Side-chain substitutions in a nanobody against a Thermosipho DUF2922 protein

The target was a DUF2922 domain-containing protein from Thermosipho, with the sequence: MKRLALVFRNQTDGKSLRINIPEPPENINQETLKTDAQALIDNGLVPQVYVFDEARIVETNTNVLLDLIK

The starting nanobody, numbered sequentially along its chain, was: QVQLQESGGGLVQAGGSLRLSCTTSGFTIPPVAISWFRQAPGEEREFVGAISRRSGSTYYADSVKGRFTISRDNAKNTFYLQMNSLKTEDTAVYYCAAKVLELGRIDNPRIYYYWGQGTQVTVSS

Here is the predicted structure of the unmutated complex.
């Protein structure tokens, strides 16, 4: 399972805020990342004190080693 | 401050028609699409259709293709959902929502951060 995390940094206290986008495309244009991150700030979802810091692809794999209850 | 407001819901007989409206305001950066979702009691929100801002292209869920049409009036920041040949399974609260990200699938409600309050559509047999 893959998700794209847009990570923002509060310039005053150094705390981070993440916005997750499920099912990201295989090829992600870097300018689209910057534009989308800025749109979140400009439209007020991410407070203005934050700046866009990074984007990460996060993939989670779960292997069940034991399942006692089914 | 971003606002979306639906109107036009109500009670209609099966086979009938109804037109919903969604008025938008308060975006600093225009949304890339306006979409309609619906939710029946006990169900998750279901994608109905969308209209892309730049191209004007429309997209529809298979369950409504040929019966529902999305249009817009750019002068009024208003988007319409024309629903024809209504069926009892179309009964739901209908929401308009705005997609501000280029990224993410247009039919995924999790990437929509701006929603109206919803308008009830009830289709009687």
């Amino acid at each position: 399972m893959k998700r794209l995390a847009l990570v923002f940094r509060n310039q005053t206290d150094g705390k981070s805020l993440r916005i997750n986008i499920p099912e990201p495309p295989e090829n992600i244009n870097q300018e689209t990342l910057k534009t989308d991150a800025q749109a979140l700030i400009d439209n007020g979802l991410v407070p203005q004190v934050y700046v866009f810091d990074e984007a990460r692809i996060v993939e989670t794999n779960t292997n069940v080693l034991l399942d006692l209850i089914k | 401050q971003v606002q979306l407001q639906e109107s036009g819901g109500g009670l209609v007989q099966a086979g009938g028609s109804l037109r919903l409206s969604c008025t938008t305001s308060g975006f600093t950066i225009p949304p890339v699409a306006i979409s309609w979702f619906r939710q029946a009691p006990g169900e998750e929100r279901e994608f109905v259709g969308a209209i892309s801002r730049r191209s004007g292209s429309t997209y529809y869920a298979d369950s409504v293709k040929g019966r529902f049409t999305i249009s817009r009036d750019n002068a009024k920041n208003t988007f319409y959902l024309q629903m024809n040949s209504l069926k009892t399974e179309d009964t739901a609260v209908y929401y308009c929502a705005a997609k501000v990200l280029e990224l993410g699938r247009i039919d995924n409600p999790r990437i929509y951060y701006y929603w109206g309050q919803g308008t009830q559509v009830t289709v009687s047999s």

Every structure and binding outcome described here came from computation, and none was measured.

The first candidate carried Tyr113→Lys in the binder's CDR3 and was predicted to be harmful. Tyrosine had rested against the target's Leu40 and Leu45. Lysine kept the Leu45 contact and hydrogen-bonded to the backbone of target Asn20, but this apparently did not repay the lost hydrophobic contact with Leu40.

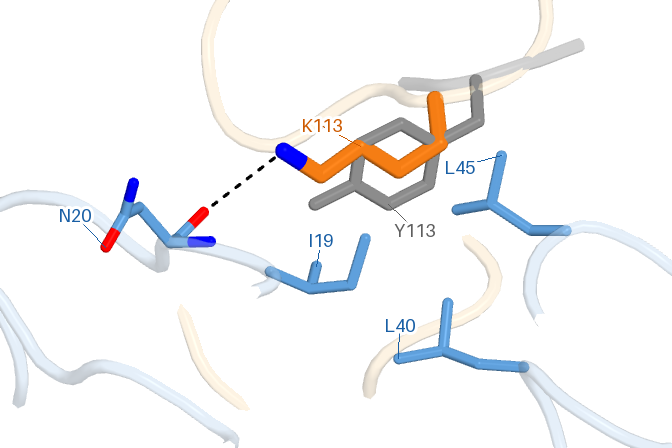
Tyr113→Lys, with the old side chain gray, the new one orange, and target Ile19, Asn20, Leu40 and Leu45 blue. In every panel, a dashed line is a polar contact in that particular model; a bond that most other predictions lack is treated as absent in the text.

Combining Ile29→Lys in CDR1 with Leu101→Trp in CDR3 was predicted to be very harmful. Ile29 had contacted target Asp42 and Asn43, while Leu101 lay against target Ile21, Asp36 and Leu40. The variant could not be placed reliably, and the added charge, the added bulk or both may have been responsible.

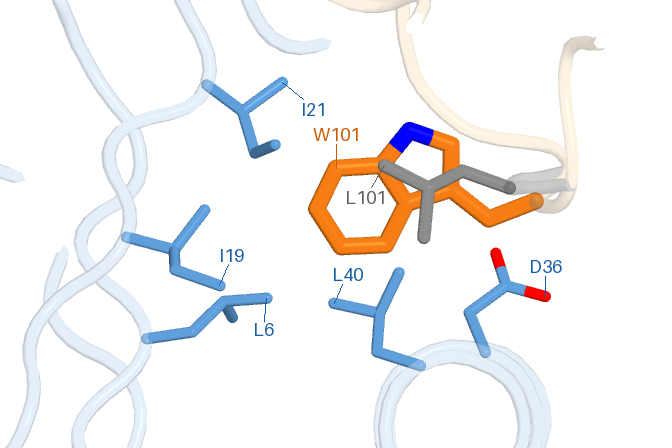
Leu101→Trp among target Leu6, Ile19, Ile21, Asp36 and Leu40.

Asn108→Val in CDR3 was predicted to be harmless, leaving the design about level. Asparagine had only grazed target Pro22 and Glu23, and valine grazed just Pro22, suggesting a peripheral position. Nearby, binder Leu103 gained packing against target Asp36 while binder Ile111 lost it against Pro22. The starting design remained the running best.

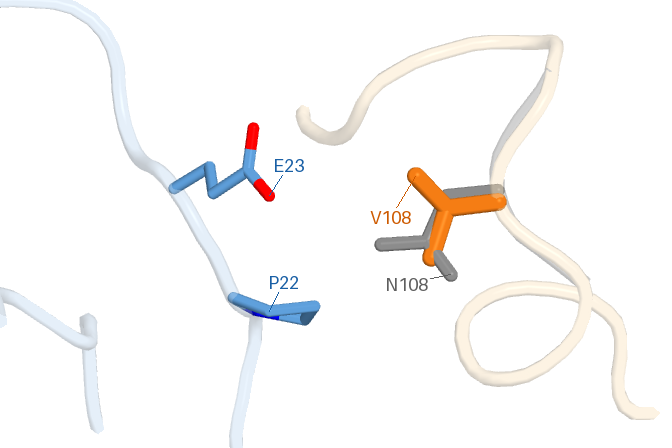
Asn108→Val beside target Pro22 and Glu23.

For Leu101→Tyr alone, the predicted effect was harmful. No dependable bound structure emerged, but a rigid, hydroxyl-bearing ring may fit poorly where leucine had met target Ile21, Asp36 and Leu40.

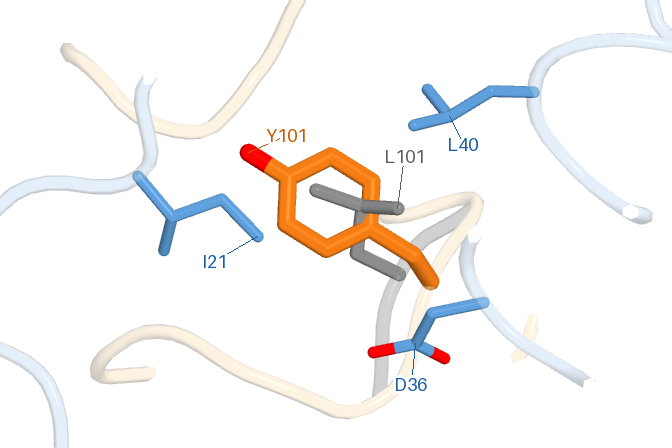
Leu101→Tyr with target Ile21, Asp36 and Leu40.

The next candidate joined Leu101→Tyr to Leu103→Ile and was predicted to be strongly harmful. Leu103, also in CDR3, had nestled among target Ile21, Pro25, Ile28 and Thr32, with its backbone hydrogen-bonded to Asp36. The new arrangement was uncertain. Since the pair fared worse than Tyr101 alone, isoleucine's branching close to the backbone probably added to the misfit.

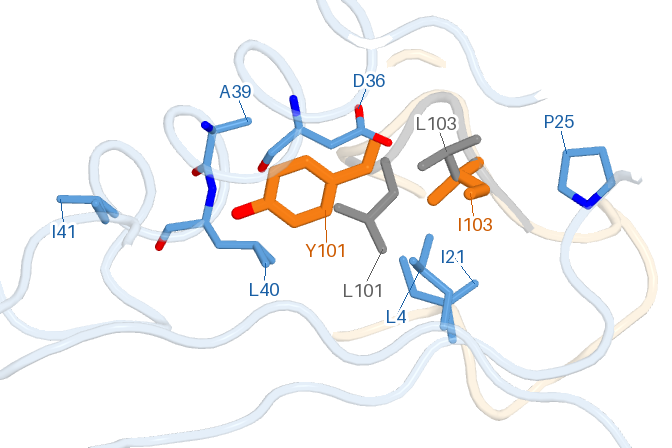
Leu103→Ile and Leu101→Tyr laid onto the earlier pose, with target Ile21, Pro25, Asp36 and Leu40.

Glu102→Leu in CDR3 was predicted to be helpful and gave a new running best. Glutamate had packed only against target Thr32, whereas leucine lay along Thr32, Thr35 and Asp36 of the target helix and kept the backbone hydrogen bond to Asp36. Broader packing and the removal of a negative charge beside that aspartate could both explain the gain. Binder Arg105 lost its packing against target Glu23 but retained their salt bridge.

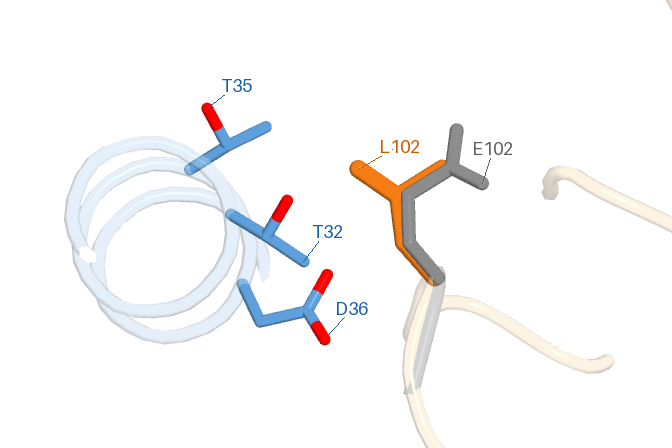
Glu102→Leu beside target Thr32, Thr35 and Asp36.

On this background, Leu102→Pro with Arg110→Glu was predicted to be severely harmful, and no reliable complex was obtained. Proline lacks an amide hydrogen and constrains the loop, so it may have disrupted the backbone bond to target Asp36. Arg110 in CDR3 had merely brushed target Pro22, although its charge reversal could also have mattered.

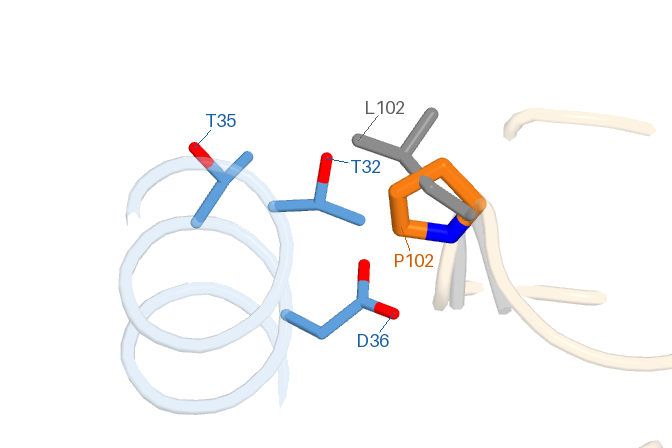
Leu102→Pro laid onto the earlier pose, with target Thr32, Thr35 and Asp36.

Tyr113→Phe was harmless in the prediction, but brought no clear gain and was not kept. Phenylalanine preserved the contacts with target Leu40 and Leu45 and added Ile19. The ring therefore seemed to matter more than the hydroxyl on this hydrophobic patch.

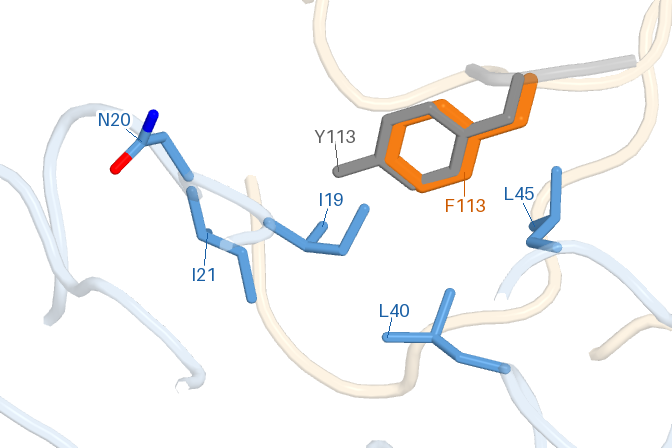
Tyr113→Phe with target Ile19, Asn20, Ile21, Leu40 and Leu45.

The candidate bearing Val100→Tyr in CDR3 was predicted to be harmful. Valine had made glancing contact with target Asp36, Ala39, Leu40 and Asn43. Tyrosine packed against Asn43, but Thr28 in the binder's CDR1 lost its contacts with target Asp42 and Asn43. The ring may have been too bulky to settle against this end of the helix.

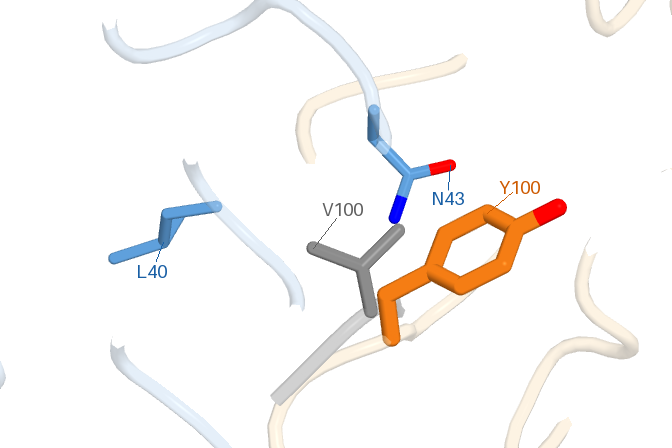
Val100→Tyr near target Leu40 and Asn43.

A very harmful effect was predicted for Ile111→Trp in CDR3. Isoleucine had sat against the target strand at Ile21 and Pro22. The variant's placement was unresolved, so crowding by the much larger indole remained only a plausible explanation.

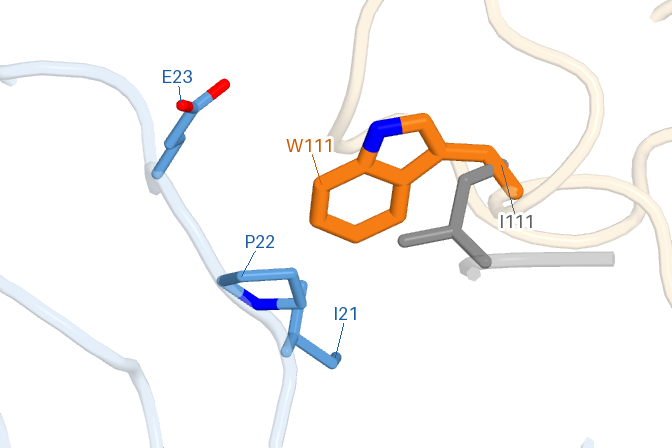
Ile111→Trp beside target Ile21, Pro22 and Glu23.

Leu101→Tyr together with Leu103→Met was predicted to be highly harmful. The two leucines had shared target Ile21 and between them covered a surface stretching from Pro25 to Leu40. Their replacements yielded no trustworthy pose. Flexible methionine evidently did not rescue the tyrosine, though its own effect was not isolated.

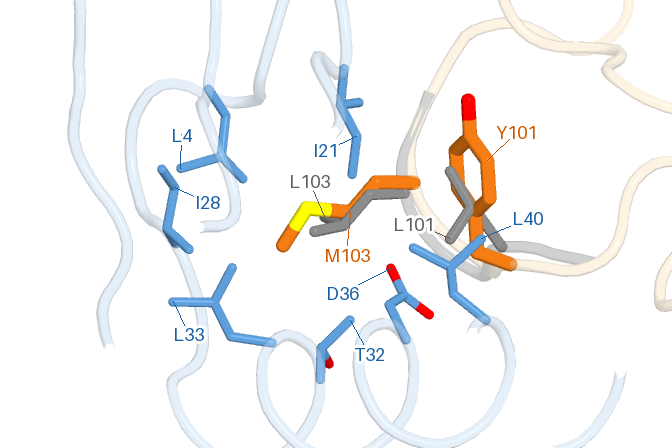
Leu103→Met and Leu101→Tyr among target Ile21, Ile28, Thr32, Asp36 and Leu40.

By itself, Leu103→Thr was predicted to be very harmful. The bound geometry was uncertain, but a shorter, polar side chain would probably leave unfilled the largely nonpolar space that leucine had occupied among target Ile21, Pro25, Ile28 and Thr32.

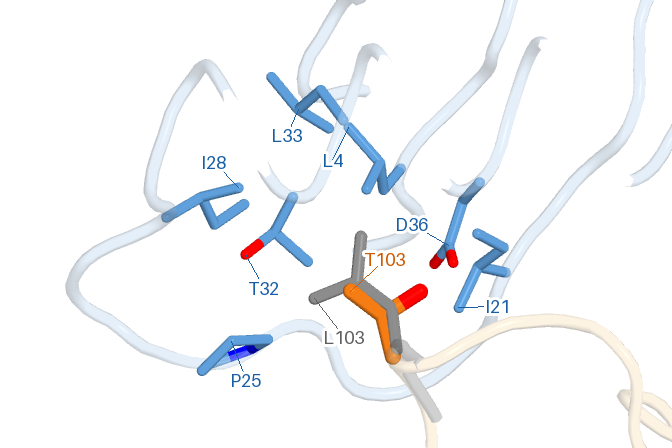
Leu103→Thr laid onto the earlier pose, with target Ile21, Pro25, Ile28, Thr32 and Asp36.

With Tyr113→Asp, the prediction was strongly harmful, and the binder had no well-defined position. Aspartate offered a short, charged group where a ring had covered target Leu40 and Leu45. Lysine's smaller penalty at this site may have reflected its long hydrocarbon stem, which could still supply some packing.

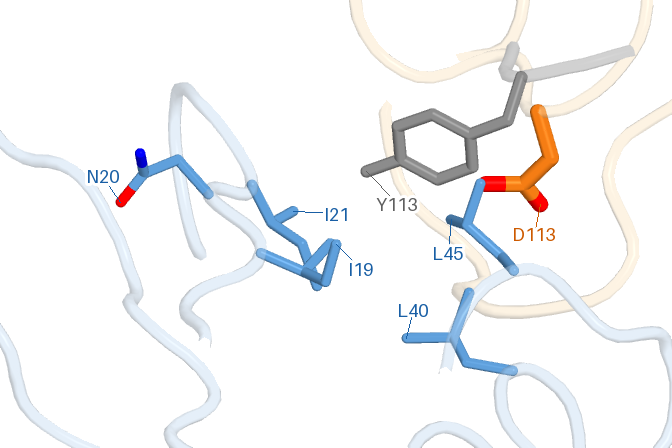
Tyr113→Asp laid onto the earlier pose, with target Ile19, Leu40 and Leu45.

The CDR3 pair Pro109→Gln and Arg110→Gln was predicted to be helpful, and both joined Leu102 in the running best. Gln110 packed against target Pro22, which arginine had scarcely reached, while position 109 had no consistent target contact before or after. The gain could have come from the closer contact, from freeing the loop of proline's constraint, or from both.

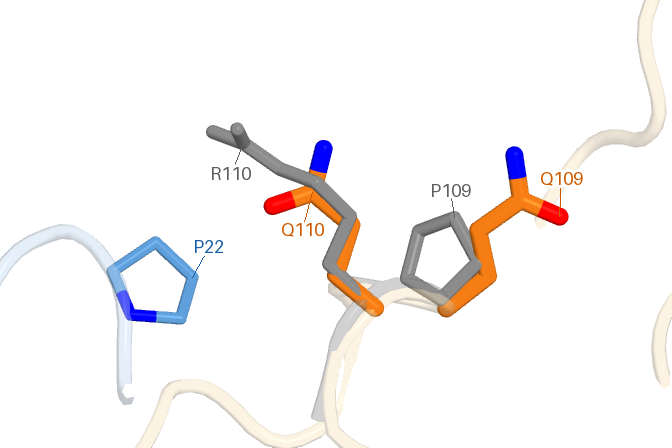
Arg110→Gln and Pro109→Gln with target Pro22.

Arg105→Lys in CDR3 was predicted to be harmless, making little difference, and arginine was retained. In this background both residues packed against target Glu23 and formed a salt bridge with it, suggesting that either positive side chain could serve.

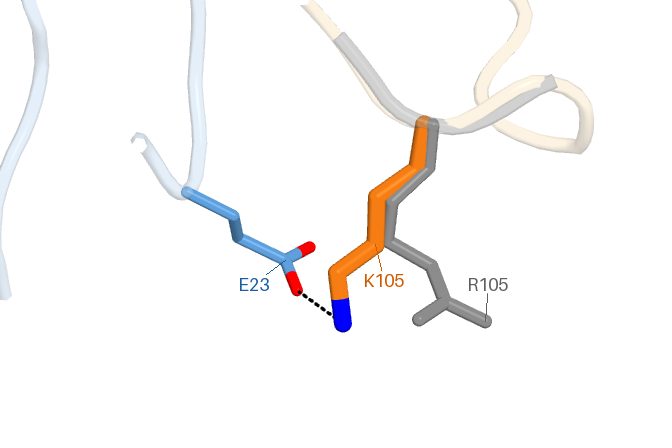
Arg105→Lys beside target Glu23.

Introducing Gln110→Val alongside Tyr113→Leu was predicted to be severely harmful. Glutamine had contacted target Pro22, and tyrosine target Leu40 and Leu45, but the new contacts could not be established. Hydrophobicity alone was apparently insufficient, although the loss could not be assigned to either substitution.

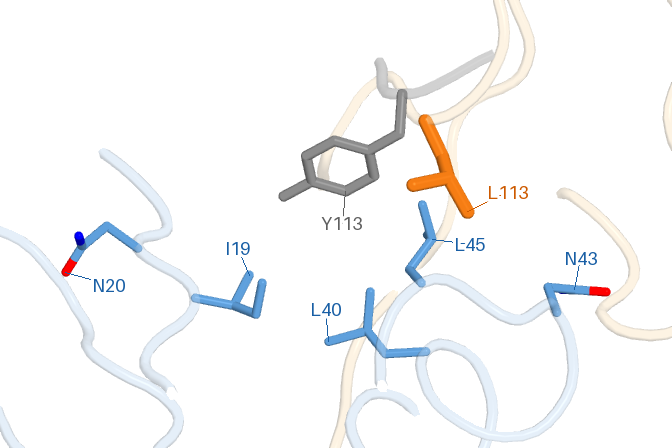
Tyr113→Leu laid onto the earlier pose, with target Ile19, Asn20, Leu40, Asn43 and Leu45.

For Val100→Ile, the predicted effect was helpful, and this candidate became the running best. One extra carbon turned glancing contacts with target Ala39 and Asn43 into packing, probably by filling a small gap. Binder Thr28 lost the same contacts as it had with Tyr100, so that loss alone could not explain the tyrosine result. The fit of the side chain at position 100 seemed more important.

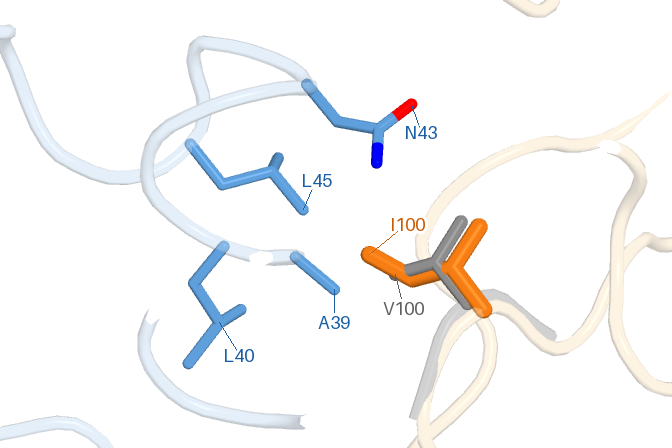
Val100→Ile with target Ala39, Leu40, Asn43 and Leu45.

Leu102→Asn was predicted to be harmful. Asparagine kept the backbone bond to target Asp36 and added a side-chain hydrogen bond to it, but gave up leucine's packing along Thr32, Thr35 and Asp36. Binder Thr28 regained contact with target Asp42 and Asn43, and binder Ile29 reached target Ala39, while binder Gln110 lost its packing on target Pro22. The new contacts apparently counted for less than nonpolar coverage of the helix.

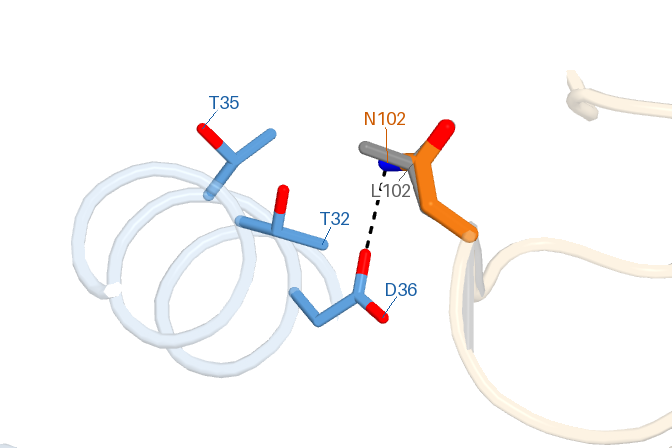
Leu102→Asn beside target Thr32, Thr35 and Asp36.

The best design overall carried Val100→Ile, Glu102→Leu, Pro109→Gln and Arg110→Gln. It had a confidently modelled interface and was predicted to be far better than the starting nanobody. Its sequence was: QVQLQESGGGLVQAGGSLRLSCTTSGFTIPPVAISWFRQAPGEEREFVGAISRRSGSTYYADSVKGRFTISRDNAKNTFYLQMNSLKTEDTAVYYCAAKILLLGRIDNQQIYYYWGQGTQVTVSS

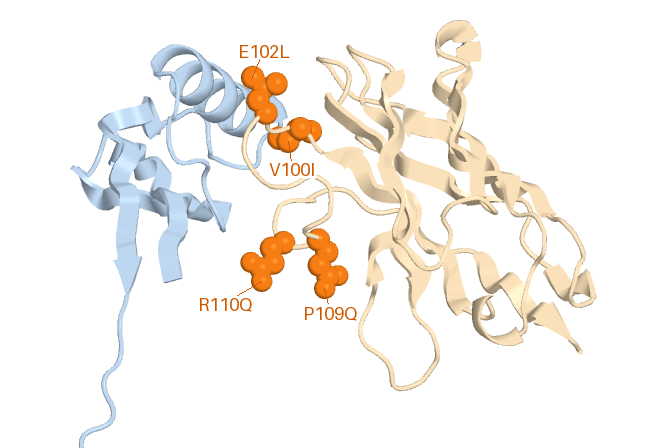
The whole final complex, with the target pale blue, the binder pale orange and the side chains that differ from the start as orange spheres.

Taken together, the predictions favored an interface carried by CDR3. At its center, binder Leu101 and Leu103 covered the nonpolar surface around target Ile21, while Ile100 and Leu102 lay along the target helix and the backbone at positions 102 and 103 hydrogen-bonded to target Asp36. Around this core, they favored an aromatic ring at binder position 113 over target Leu40 and Leu45, isoleucine at 111 against target Ile21 and Pro22, and the glutamine pair at 109 and 110. Either arginine or lysine at 105 suited target Glu23, and binder Tyr114, never varied, bonded to the backbone of target Asn43.

The predictions disfavored large aromatic residues at binder positions 100, 101 and 111, polar replacements for the leucines at 102 and 103, and charge at 113. Proline at 102 was also suspect, although it was tested only in a pair. In these models, the target was best served by medium-sized aliphatic side chains that filled the available space and left the backbone bonds to its Asp36 intact.